# Antibody Fv against a bacterial UPF0033 domain

The target is a bacterial UPF0033 domain-containing protein, and the sequence here may be one domain of it. The site spans a helix with acidic and nonpolar side chains, neighbouring strands and nearby loops.

Target sequence: MTSAKILDVRGLSCPEPAMLTREALLSLGKGTLIVLSDSATSCHNIERTGKLAGWKAEVADEDDHSYRITLTK

Starting Fv: VH: QVQLVQSGAEVKKPGSSVKVSCKASGYTFTSYNINWVRQAPGQGLEWMGWIYPRDDRTYYNPKFKGRVTITADKSTSTAYMELSSLRSEDTAVYYCARNDYGNRLAYWGQGTTVTVSS VL: DIVMTQSPDSLAVSLGERATINCRSSQSLGGLLGFYFLEWYQQKPGQPPKLLIYKASTRASGVPDRFSGSGSGTDFTLTISSLQAEDVAVYYCFHSFLNDYTFGGGTKVEIK

This is the structural model for those sequences.
């Protein structure tokens, strides 16, 4: 199975979402990680964490309370 | 208050399909996943998959590859699980469950008994 | 694929005594990811499962203090410090780490 890995950090408080994202990216090394977030601040921090780790980041579903961040490397 | 109310018990023949419904109330239906979990008689819990109703994205347990389809109807706040090509070992209670925060399954439906027999 | 192995399969404990249930993963769940996405569920006869512990050690709302969770890496433990009659149930660990949505096999707890 080659489907993307999913990390659901909705409901978690700063800094947990970004911290867990970084740990997941290190564990994967490359591929696709989809991160589910429920705040703009968390979404921004996840996106930045991914880019600093050398991953391409794309954000979707910016419906005030629901964000999907797709990280690829 | 969050409630998940499932459809009634079903008796099915091998080779047929079953579609179980899960009507959600008490929260914003599109904001959380609906998971499906089954339990064969005398056995443990087995995760089947989830749907995110906002965009209909699904993720399935590979064990059920090609046999399970999970859908959602936003207009009725109802999720569905359809299992095809039924076998006797698919006899089980099927639960829907909503996550709360993170990936935890905080809210459960009452269960739907599906019996597959000749 | 991660397999979650629970032990024992069943456990008989006298009222007021300690019950200990173990859950072991087939692979290291190191770091925060394993800890944050490890949960325990309680299922009483004829009822759906109920969330008991999340983040390996945090009690869900309304769960009595006698329930506690601990562990890290590959080994996690649910402890009932003083078993009560209403604690007769099957207990399941659950892991939802990176698409690995896997229940342990369950541990049936009974009154001795």
């Amino acid at each position: 199975m080659t489907s993307a890995k999913i990390l659901d950090v909705r409901g978690l408080s700063c800094p947990e979402p970004a911290m867990l994202t970084r740990e997941a990216l290190l564990s994967l090394g490359k591929g696709t990680l989809i991160v589910l977030s429920d705040s703009a601040t968390s979404c921004h921090n996840i996106e930045r964490t991914g880019k600093l780790a050398g991953w391409k980041a794309e954000v979707a579903d910016e419906d005030d309370h629901s964000y999907r961040i797709t990280l690829t490397k | 208050q969050v409630q998940l109310v499932q459809s009634g018990a079903e008796v099915k023949k091998p080779g047929s399909s079953v579609k179980v419904s899960c009507k959600a109330s008490g929260y914003t239906f599109t904001s959380y996943n609906i998971n499906w979990v089954r339990q064969a008689p005398g056995q443990g819990l087995e995760w089947m998959g989830w749907i995110y109703p906002r965009d209909d994205r699904t993720y399935y347990n590979p064990k059920f590859k090609g046999r399970v389809t999970i859908t959602a109807d936003k207009s009725t706040s109802t999720a569905y699980m359809e299992l095809s090509s039924l076998r006797s070992e698919d006899t089980a209670v099927y639960y829907c469950a909503r996550n709360d925060y993170g990936n935890r399954l905080a809210y459960w439906g009452q269960g739907t008994t599906v019996t597959v027999s000749s | 694929d991660i397999v979650m192995t629970q032990s024992p399969d069943s456990l008989a404990v006298s009222l007021g005594e300690r019950a200990t249930i173990n859950c072991r993963s087939s692979q290291s769940l190191g770091g925060l990811l394993g800890f944050y996405f490890l949960e325990w569920y309680q299922q009483k006869p004829g009822q759906p499962p109920k969330l008991l512990i999340y983040k390996a050690s945090t009690r869900a709302s309304g769960v009595p203090d006698r329930f506690s969770g601990s562990g890290s890496g590959t080994d996690f433990t649910l402890t009932i410090s003083s078993l009560q009659a209403e604690d007769v149930a099957v207990y399941y660990c659950f892991h939802s780490f990176l698409n690995d949505y896997t229940f342990g096999g369950g541990t049936k707890v009974e009154i001795k």

All structures and outcomes here come from computation, and none has been measured. Numbering is sequential along each chain rather than by an antibody scheme. Binder residues are marked heavy or light, and unmarked residues belong to the target. Each round is made from, and compared with, the working design, meaning the best so far.

## CDR-H3 and the light-chain loops

In round 1, with heavy N99S, the binder is predicted to hold the target about as firmly. Heavy Asn99 in CDR-H3 hydrogen-bonds to Asp8, and the shorter serine does not. Among other rearrangements, heavy Asn33 picks up a bond to Asp8, which may compensate. The starting Fv remains the working design.

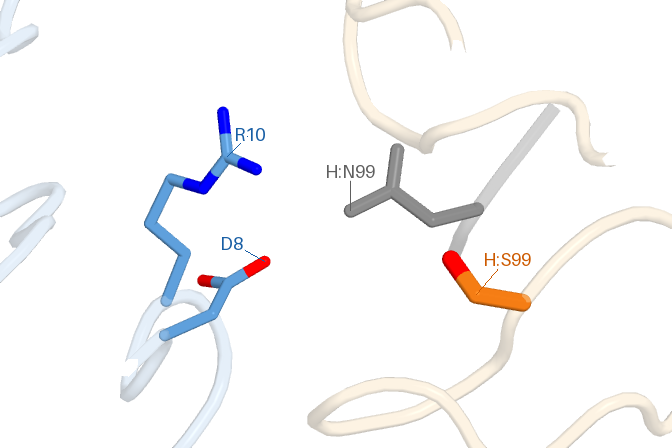
Heavy N99S beside target Asp8 and Arg10, with the old side chain gray, the new one orange and target residues blue. Here and below, any dashes link polar atoms that lie close in one sampled model; the text goes by what most predictions agree on, which may be fewer bonds.

Round 2 tries light K55G, which weakens the modelled interaction. Light Lys55 in CDR-L2 forms a salt bridge with Glu16 on the helix. Glycine has no side chain to pair with that acid, and the pose shifts, costing heavy-chain contacts with Ile6, Arg10 and Arg68. The bridge may help orient the whole Fv, and the lysine stays.

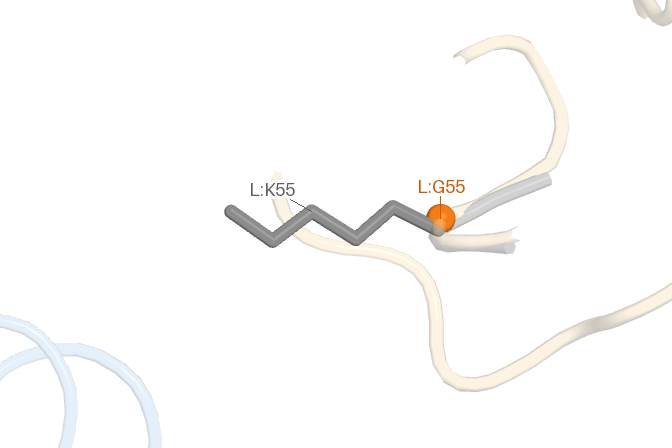
Light K55G, with the old binder laid onto the new pose.

In round 3, the light N99E variant is expected to bind less strongly than the working design. Light Asn99 in CDR-L3 hydrogen-bonds to the backbone of Ala4 and Ile6, whereas glutamate only rests against Lys5. An amide can donate a hydrogen bond and a carboxylate cannot, which plausibly matters beside exposed backbone. The change is dropped.

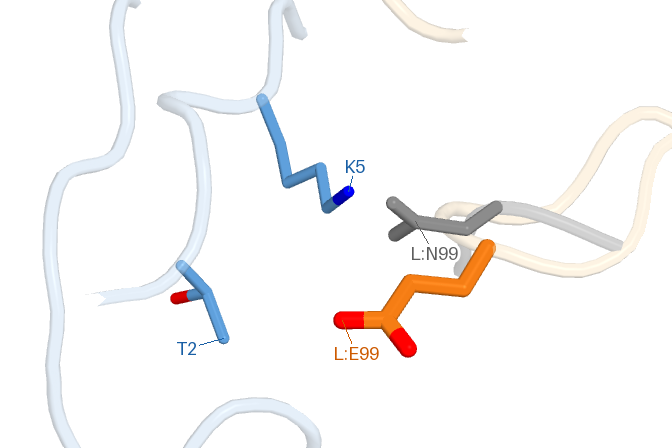
Light N99E near target Thr2 and Lys5, with the old binder overlaid on the new pose.

With heavy R54S/Y101F and light G31A in round 4, the computed hold is essentially unchanged. Heavy Ser54 in CDR-H2 gives up a salt bridge to Asp63, while light Ala31 in CDR-L1 gains a backbone hydrogen bond to Glu23, so loss and gain may cancel. Heavy Phe101 lies against Gly11 as tyrosine does, suggesting that the ring makes this contact. None is kept.

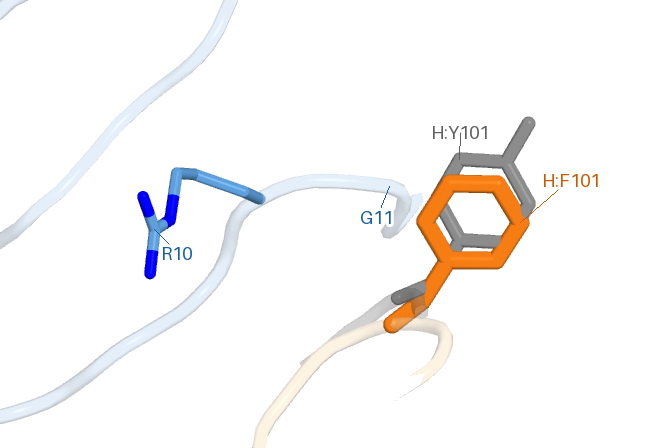
Heavy Y101F beside target Arg10 and Gly11.

Round 5, heavy N103G with light L32M/Y36I, is likely a setback. In CDR-L1, light Leu32 lies against Met19 and Glu23, while light Tyr36 covers Leu12 and Leu20 and hydrogen-bonds to Glu16. Heavy Asn103 only grazes Asp8. Isoleucine lacks tyrosine's reach and hydroxyl, a possible cause, but the variant has no reliable pose to confirm it and is dropped.

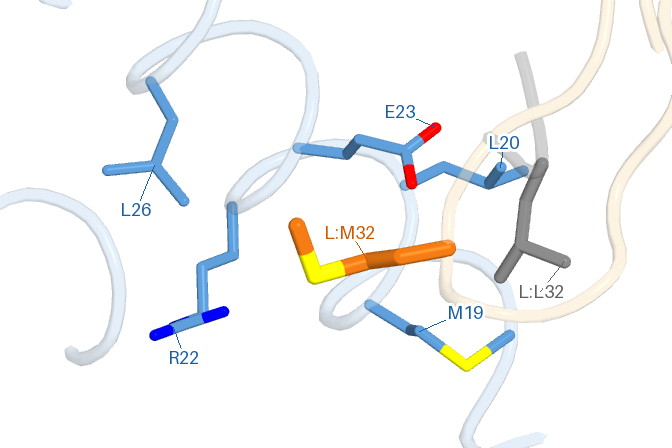
Light L32M laid onto the earlier pose, near target Met19, Leu20 and Glu23.

In round 6, with heavy G102R and light L33I/N99E, the binder is predicted to hold the target far less firmly. Heavy Gly102 bonds backbone to backbone with Arg10, and light Leu33 sits against Glu23 and Ala24. Arginine could crowd and repel Arg10, and light N99E is already unfavorable alone. The variant cannot be placed reliably and is discarded.

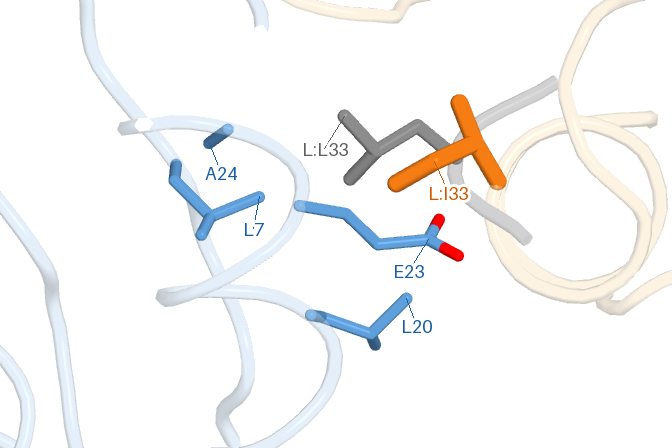
Light L33I among target Leu7, Leu20, Glu23 and Ala24.

Round 7 brings heavy Y32W/R57V/N103Y, which weakens the predicted interaction. These positions, one in each heavy CDR, have at most glancing contact with the target before or after. Light Leu32 loses its packing against Met19, but the local contacts do not explain the result. The working design stands.

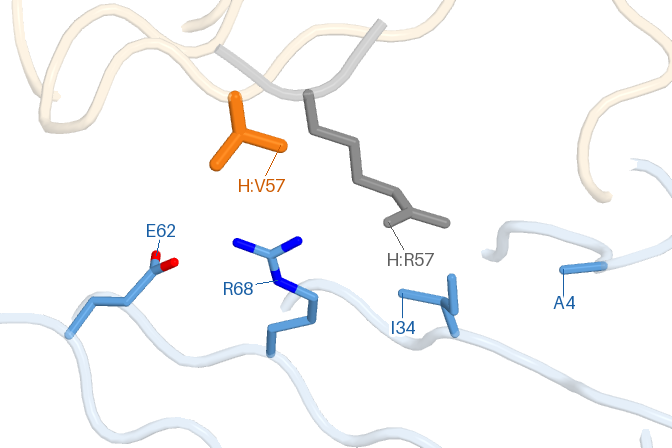
Heavy R57V near target Ala4, Ile34, Glu62 and Arg68.

In round 8, the heavy N99L/N103G/R104Q variant is expected to bind less strongly. Leucine cannot make heavy Asn99's bond to Asp8, though round 1 suggests that bond is dispensable. The other two positions offer little or no contact, so an altered CDR-H3 shape is one possibility. The pose is uncertain, and the changes are dropped.

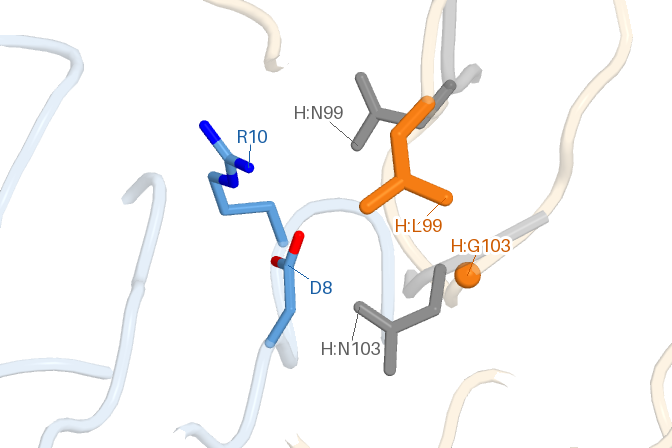
Heavy N99L/N103G laid onto the earlier pose, beside target Asp8 and Arg10.

With light L32M/L33T/Y36I in round 9, the modelled hold loosens. Light Met32 and light Thr33 keep their backbone bonds to Glu23, but in a shifted pose they pack against Leu26 and Met19 respectively. Light Ile36 loses the tyrosine's contacts with Leu12, Glu16 and Leu20. The original side chains seem to set the loop's position on the helix, and they stay.

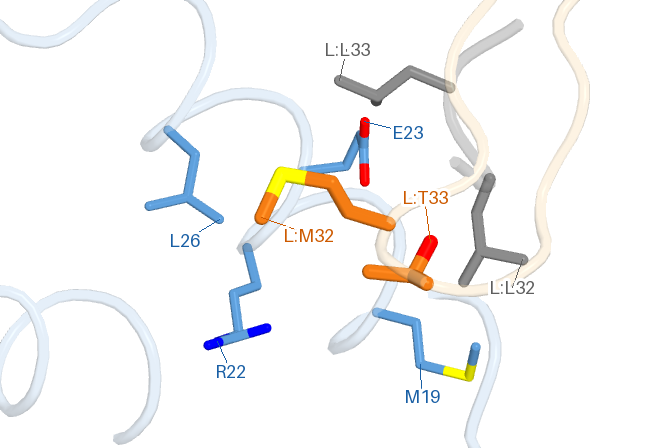
Light L32M/L33T near target Met19, Glu23 and Leu26, with the old binder overlaid on the new pose.

Round 10, heavy Y59F/N103G with light L98G, is likely a large setback. Of the three, only light Leu98 has a substantial contact, against Lys5. Glycine removes that side chain, and new glycines may make both CDR3 loops too flexible. No dependable pose is available to test this, and nothing is kept.

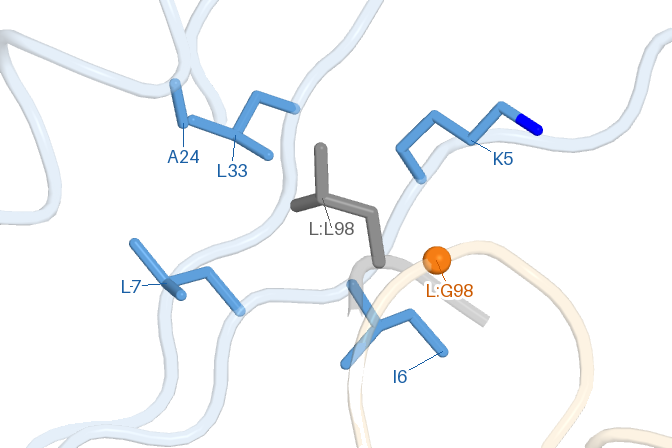
Light L98G laid onto the earlier pose, near target Lys5, Leu7 and Ala24.

## CDR-H2, the strands and the helix face

In round 11, with heavy S31F/D55Y and light F37V, the binder is predicted to hold the target more firmly. Heavy Tyr55 trades a salt bridge with Arg68 for a hydrogen bond to Asp63. Heavy Phe31 loses serine's backbone bond to Arg10, light Val37 no longer reaches Leu7 or Leu20, and heavy Asn99 and light Asn99 both shed hydrogen bonds.

In return, heavy Arg57 packs against Arg68, light Leu98 reaches Leu28, and light Tyr36 bonds to the Asp8 backbone. Removing a negative charge near an acidic target loop may help, but no single change can be credited. All three enter the working design.

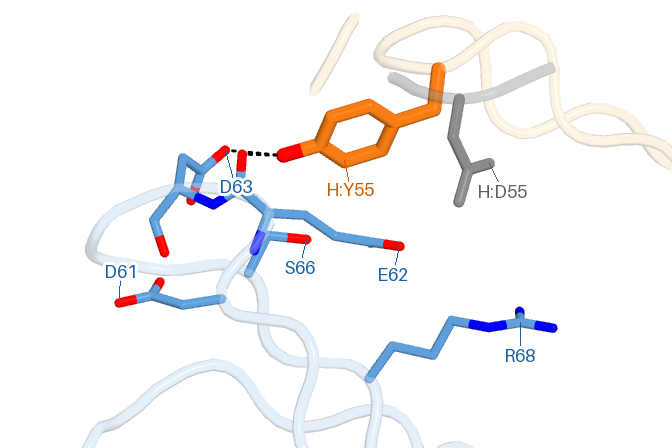
Heavy D55Y beside target Asp61, Glu62, Asp63, Ser66 and Arg68.

Round 12 tries heavy N103S with light L98T/N99F, which greatly weakens the computed interaction. Light Leu98 lies against Lys5 and Leu28, and light Asn99 packs against Ile6 and pairs with its backbone. Heavy Asn103 only brushes Asp8. A short polar threonine beside a bulky ring may spoil the CDR-L3 fit, although the pose is unresolved. The set is dropped.

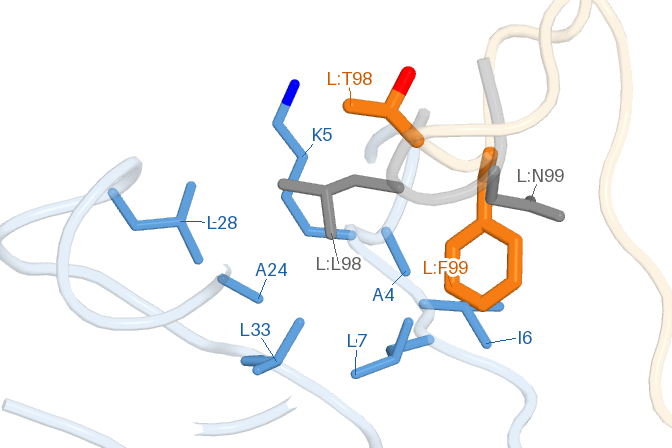
Light L98T/N99F laid onto the earlier pose, near target Lys5, Ile6 and Leu28.

In round 13, the variant with heavy Y59M/Y101D and light G31E is expected to bind far less strongly. It removes the rings that heavy Tyr59 now lays on Ile6 and heavy Tyr101 on Gly11, and puts an acid near Glu23. Lost packing and charge repulsion are both plausible, with no trustworthy pose to separate them. None is carried forward.

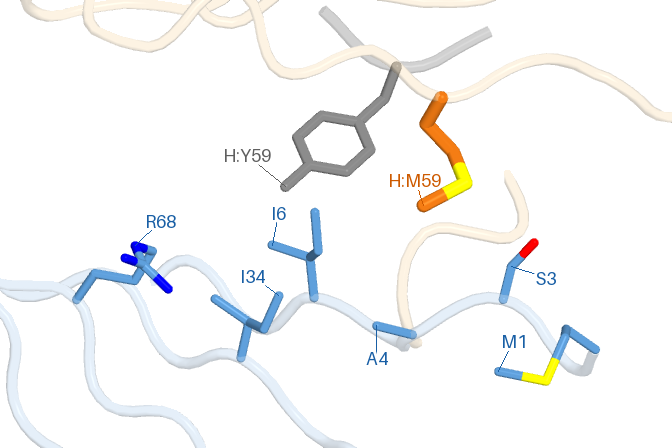
Heavy Y59M near target Ala4, Ile6 and Ile34.

With heavy Y55H/R57E and light F97S in round 14, the predicted hold loosens sharply. Heavy Tyr55 bonds to Asp63, heavy Arg57 lies against Arg68 despite their like charges, and light Phe97 skims Ser27. Glutamate might seem a natural partner for Arg68, but acidic Glu62 is also nearby and may repel it. The pose is uncertain, and the working design stands.

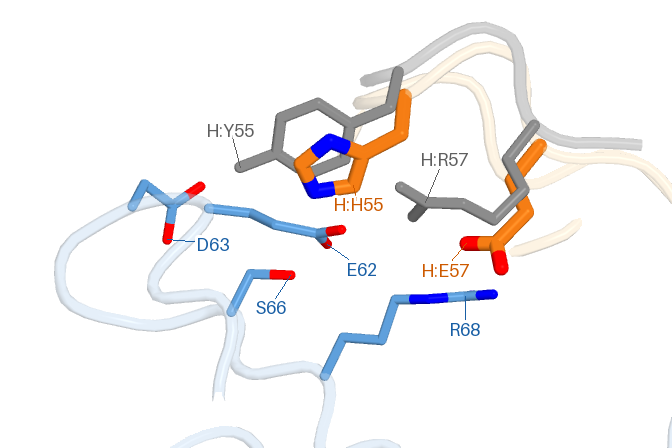
Heavy Y55H/R57E laid onto the earlier pose, beside target Glu62, Asp63, Ser66 and Arg68.

Round 15, heavy R54K with light L32V/L98Y, is likely a setback. Heavy Lys54 keeps the positive charge but loses the salt bridge to Asp63. The shorter light Val32 retains Leu20 and Glu23 but gives up Met19, and light Tyr98 exchanges Leu28 for Ala24. These modest losses of fit may add up, and the changes are dropped.

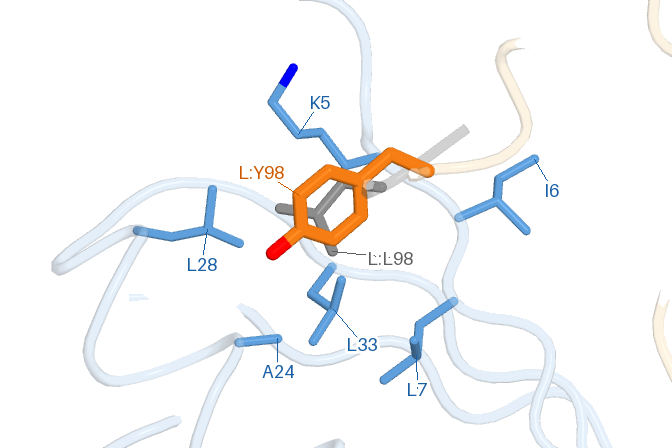
Light L98Y among target Lys5, Leu7, Ala24 and Leu28.

In round 16, with heavy Y59L and light G31M/L33K, the modelled binder holds the target far less firmly. Light Leu33 lies against Leu20, Glu23 and Ala24, and heavy Tyr59 against Ile6. None of the new residues keeps a steady contact, and the shifted pose costs light Leu32 its bond to Glu23. Lysine may be ill suited to this largely nonpolar patch despite the nearby acid. Nothing is kept.

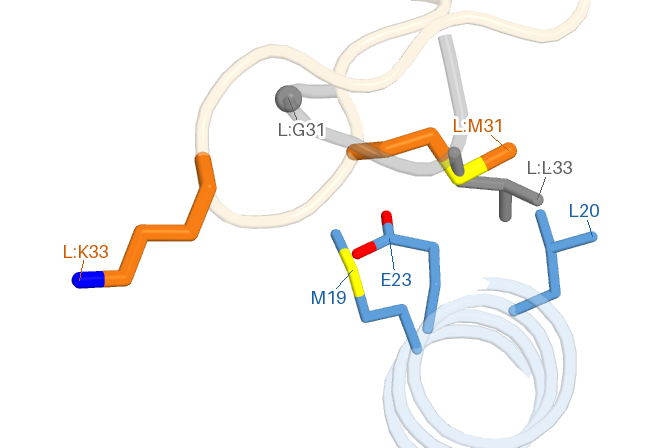
Light G31M/L33K near target Met19, Leu20 and Glu23, with the old binder overlaid on the new pose.

## The heavy-chain loops around target Ile6 and Asp8

Round 17 tries heavy N103R, which strengthens the predicted interaction. The asparagine grazes Asp8 and the arginine makes no lasting target contact, so direct contacts do not explain the gain. Elsewhere, light Tyr36 gains packing against Asp8, and heavy Tyr52 swaps its Ser66 hydrogen bond for packing. Loop shape or longer-range attraction to target acids may contribute. The change joins the working design.

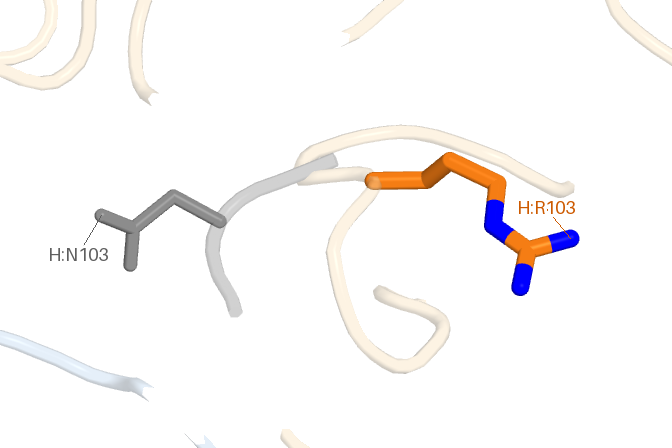
Heavy N103R, with the old binder laid onto the new pose.

In round 18, the variant with heavy N33F/R57Y and light G30S is expected to bind far more strongly. In CDR-H1, heavy Phe33 packs against Asp8 and Leu36, where asparagine only brushes Arg10. Heavy Tyr57 gives up arginine's salt bridge to Asp61, but covers Ile6 and Ile34 and replaces the like-charge contact with Arg68 by a hydrogen bond. Light Ser30, like glycine, hardly meets Glu23.

The pose shifts, and heavy Phe31 and heavy Tyr52 gain hydrogen bonds to Arg10. Aromatic cover of the nonpolar strand surface is a plausible reason for the gain, though no change is tested alone. All three are kept.

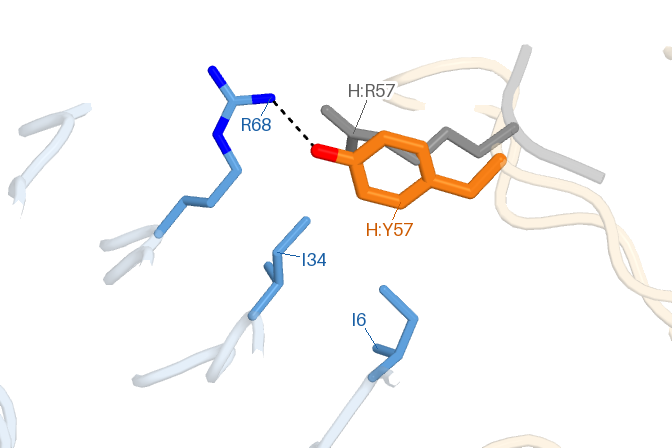
Heavy R57Y beside target Ile6, Ile34 and Arg68, with the old binder overlaid on the new pose.

## The whole interface

The best design is that of round 18, carrying heavy S31F/N33F/D55Y/R57Y/N103R and light G30S/F37V. Its interface is modelled with confidence, and its predicted binding is far better than that of the starting Fv.

Final Fv: VH: QVQLVQSGAEVKKPGSSVKVSCKASGYTFTFYFINWVRQAPGQGLEWMGWIYPRYDYTYYNPKFKGRVTITADKSTSTAYMELSSLRSEDTAVYYCARNDYGRRLAYWGQGTTVTVSS VL: DIVMTQSPDSLAVSLGERATINCRSSQSLSGLLGFYVLEWYQQKPGQPPKLLIYKASTRASGVPDRFSGSGSGTDFTLTISSLQAEDVAVYYCFHSFLNDYTFGGGTKVEIK

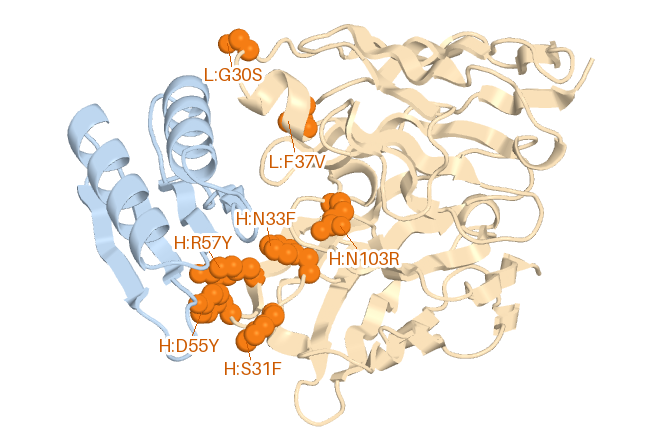
The final complex, with the target pale blue, the binder pale orange and side chains that differ from the start as orange spheres.

On the strands and adjoining loops, the predictions favor aromatic side chains: heavy Phe33 and heavy Tyr52 over Leu36, heavy Trp50 and heavy Tyr57 over Ile6, and a ring at heavy position 101 against Gly11. Tyrosine suits places where packing meets polar partners, as heavy Tyr55 does at Glu62 and heavy Tyr57 at Arg68. Heavy Arg54 pairs with Asp64, and heavy Arg103 is favored without a steady contact.

On the helix, they favor light Leu32 and light Leu33 around Leu20 with their backbones bonded to Glu23, and light Tyr36 bonded to Glu16. Light Lys55 is preferred to glycine, although its starting salt bridge is not among the final contacts. Along the strand at Lys5, they favor nonpolar light Leu98 and the backbone-bonding amide of light Asn99.

The predictions disfavor glutamate at light position 99. Less certainly, because these changes come in groups, they also disfavor new glycines in the CDR3 loops, acids near the target's own acids, and smaller or charged replacements for the light chain's contacting leucines and tyrosine.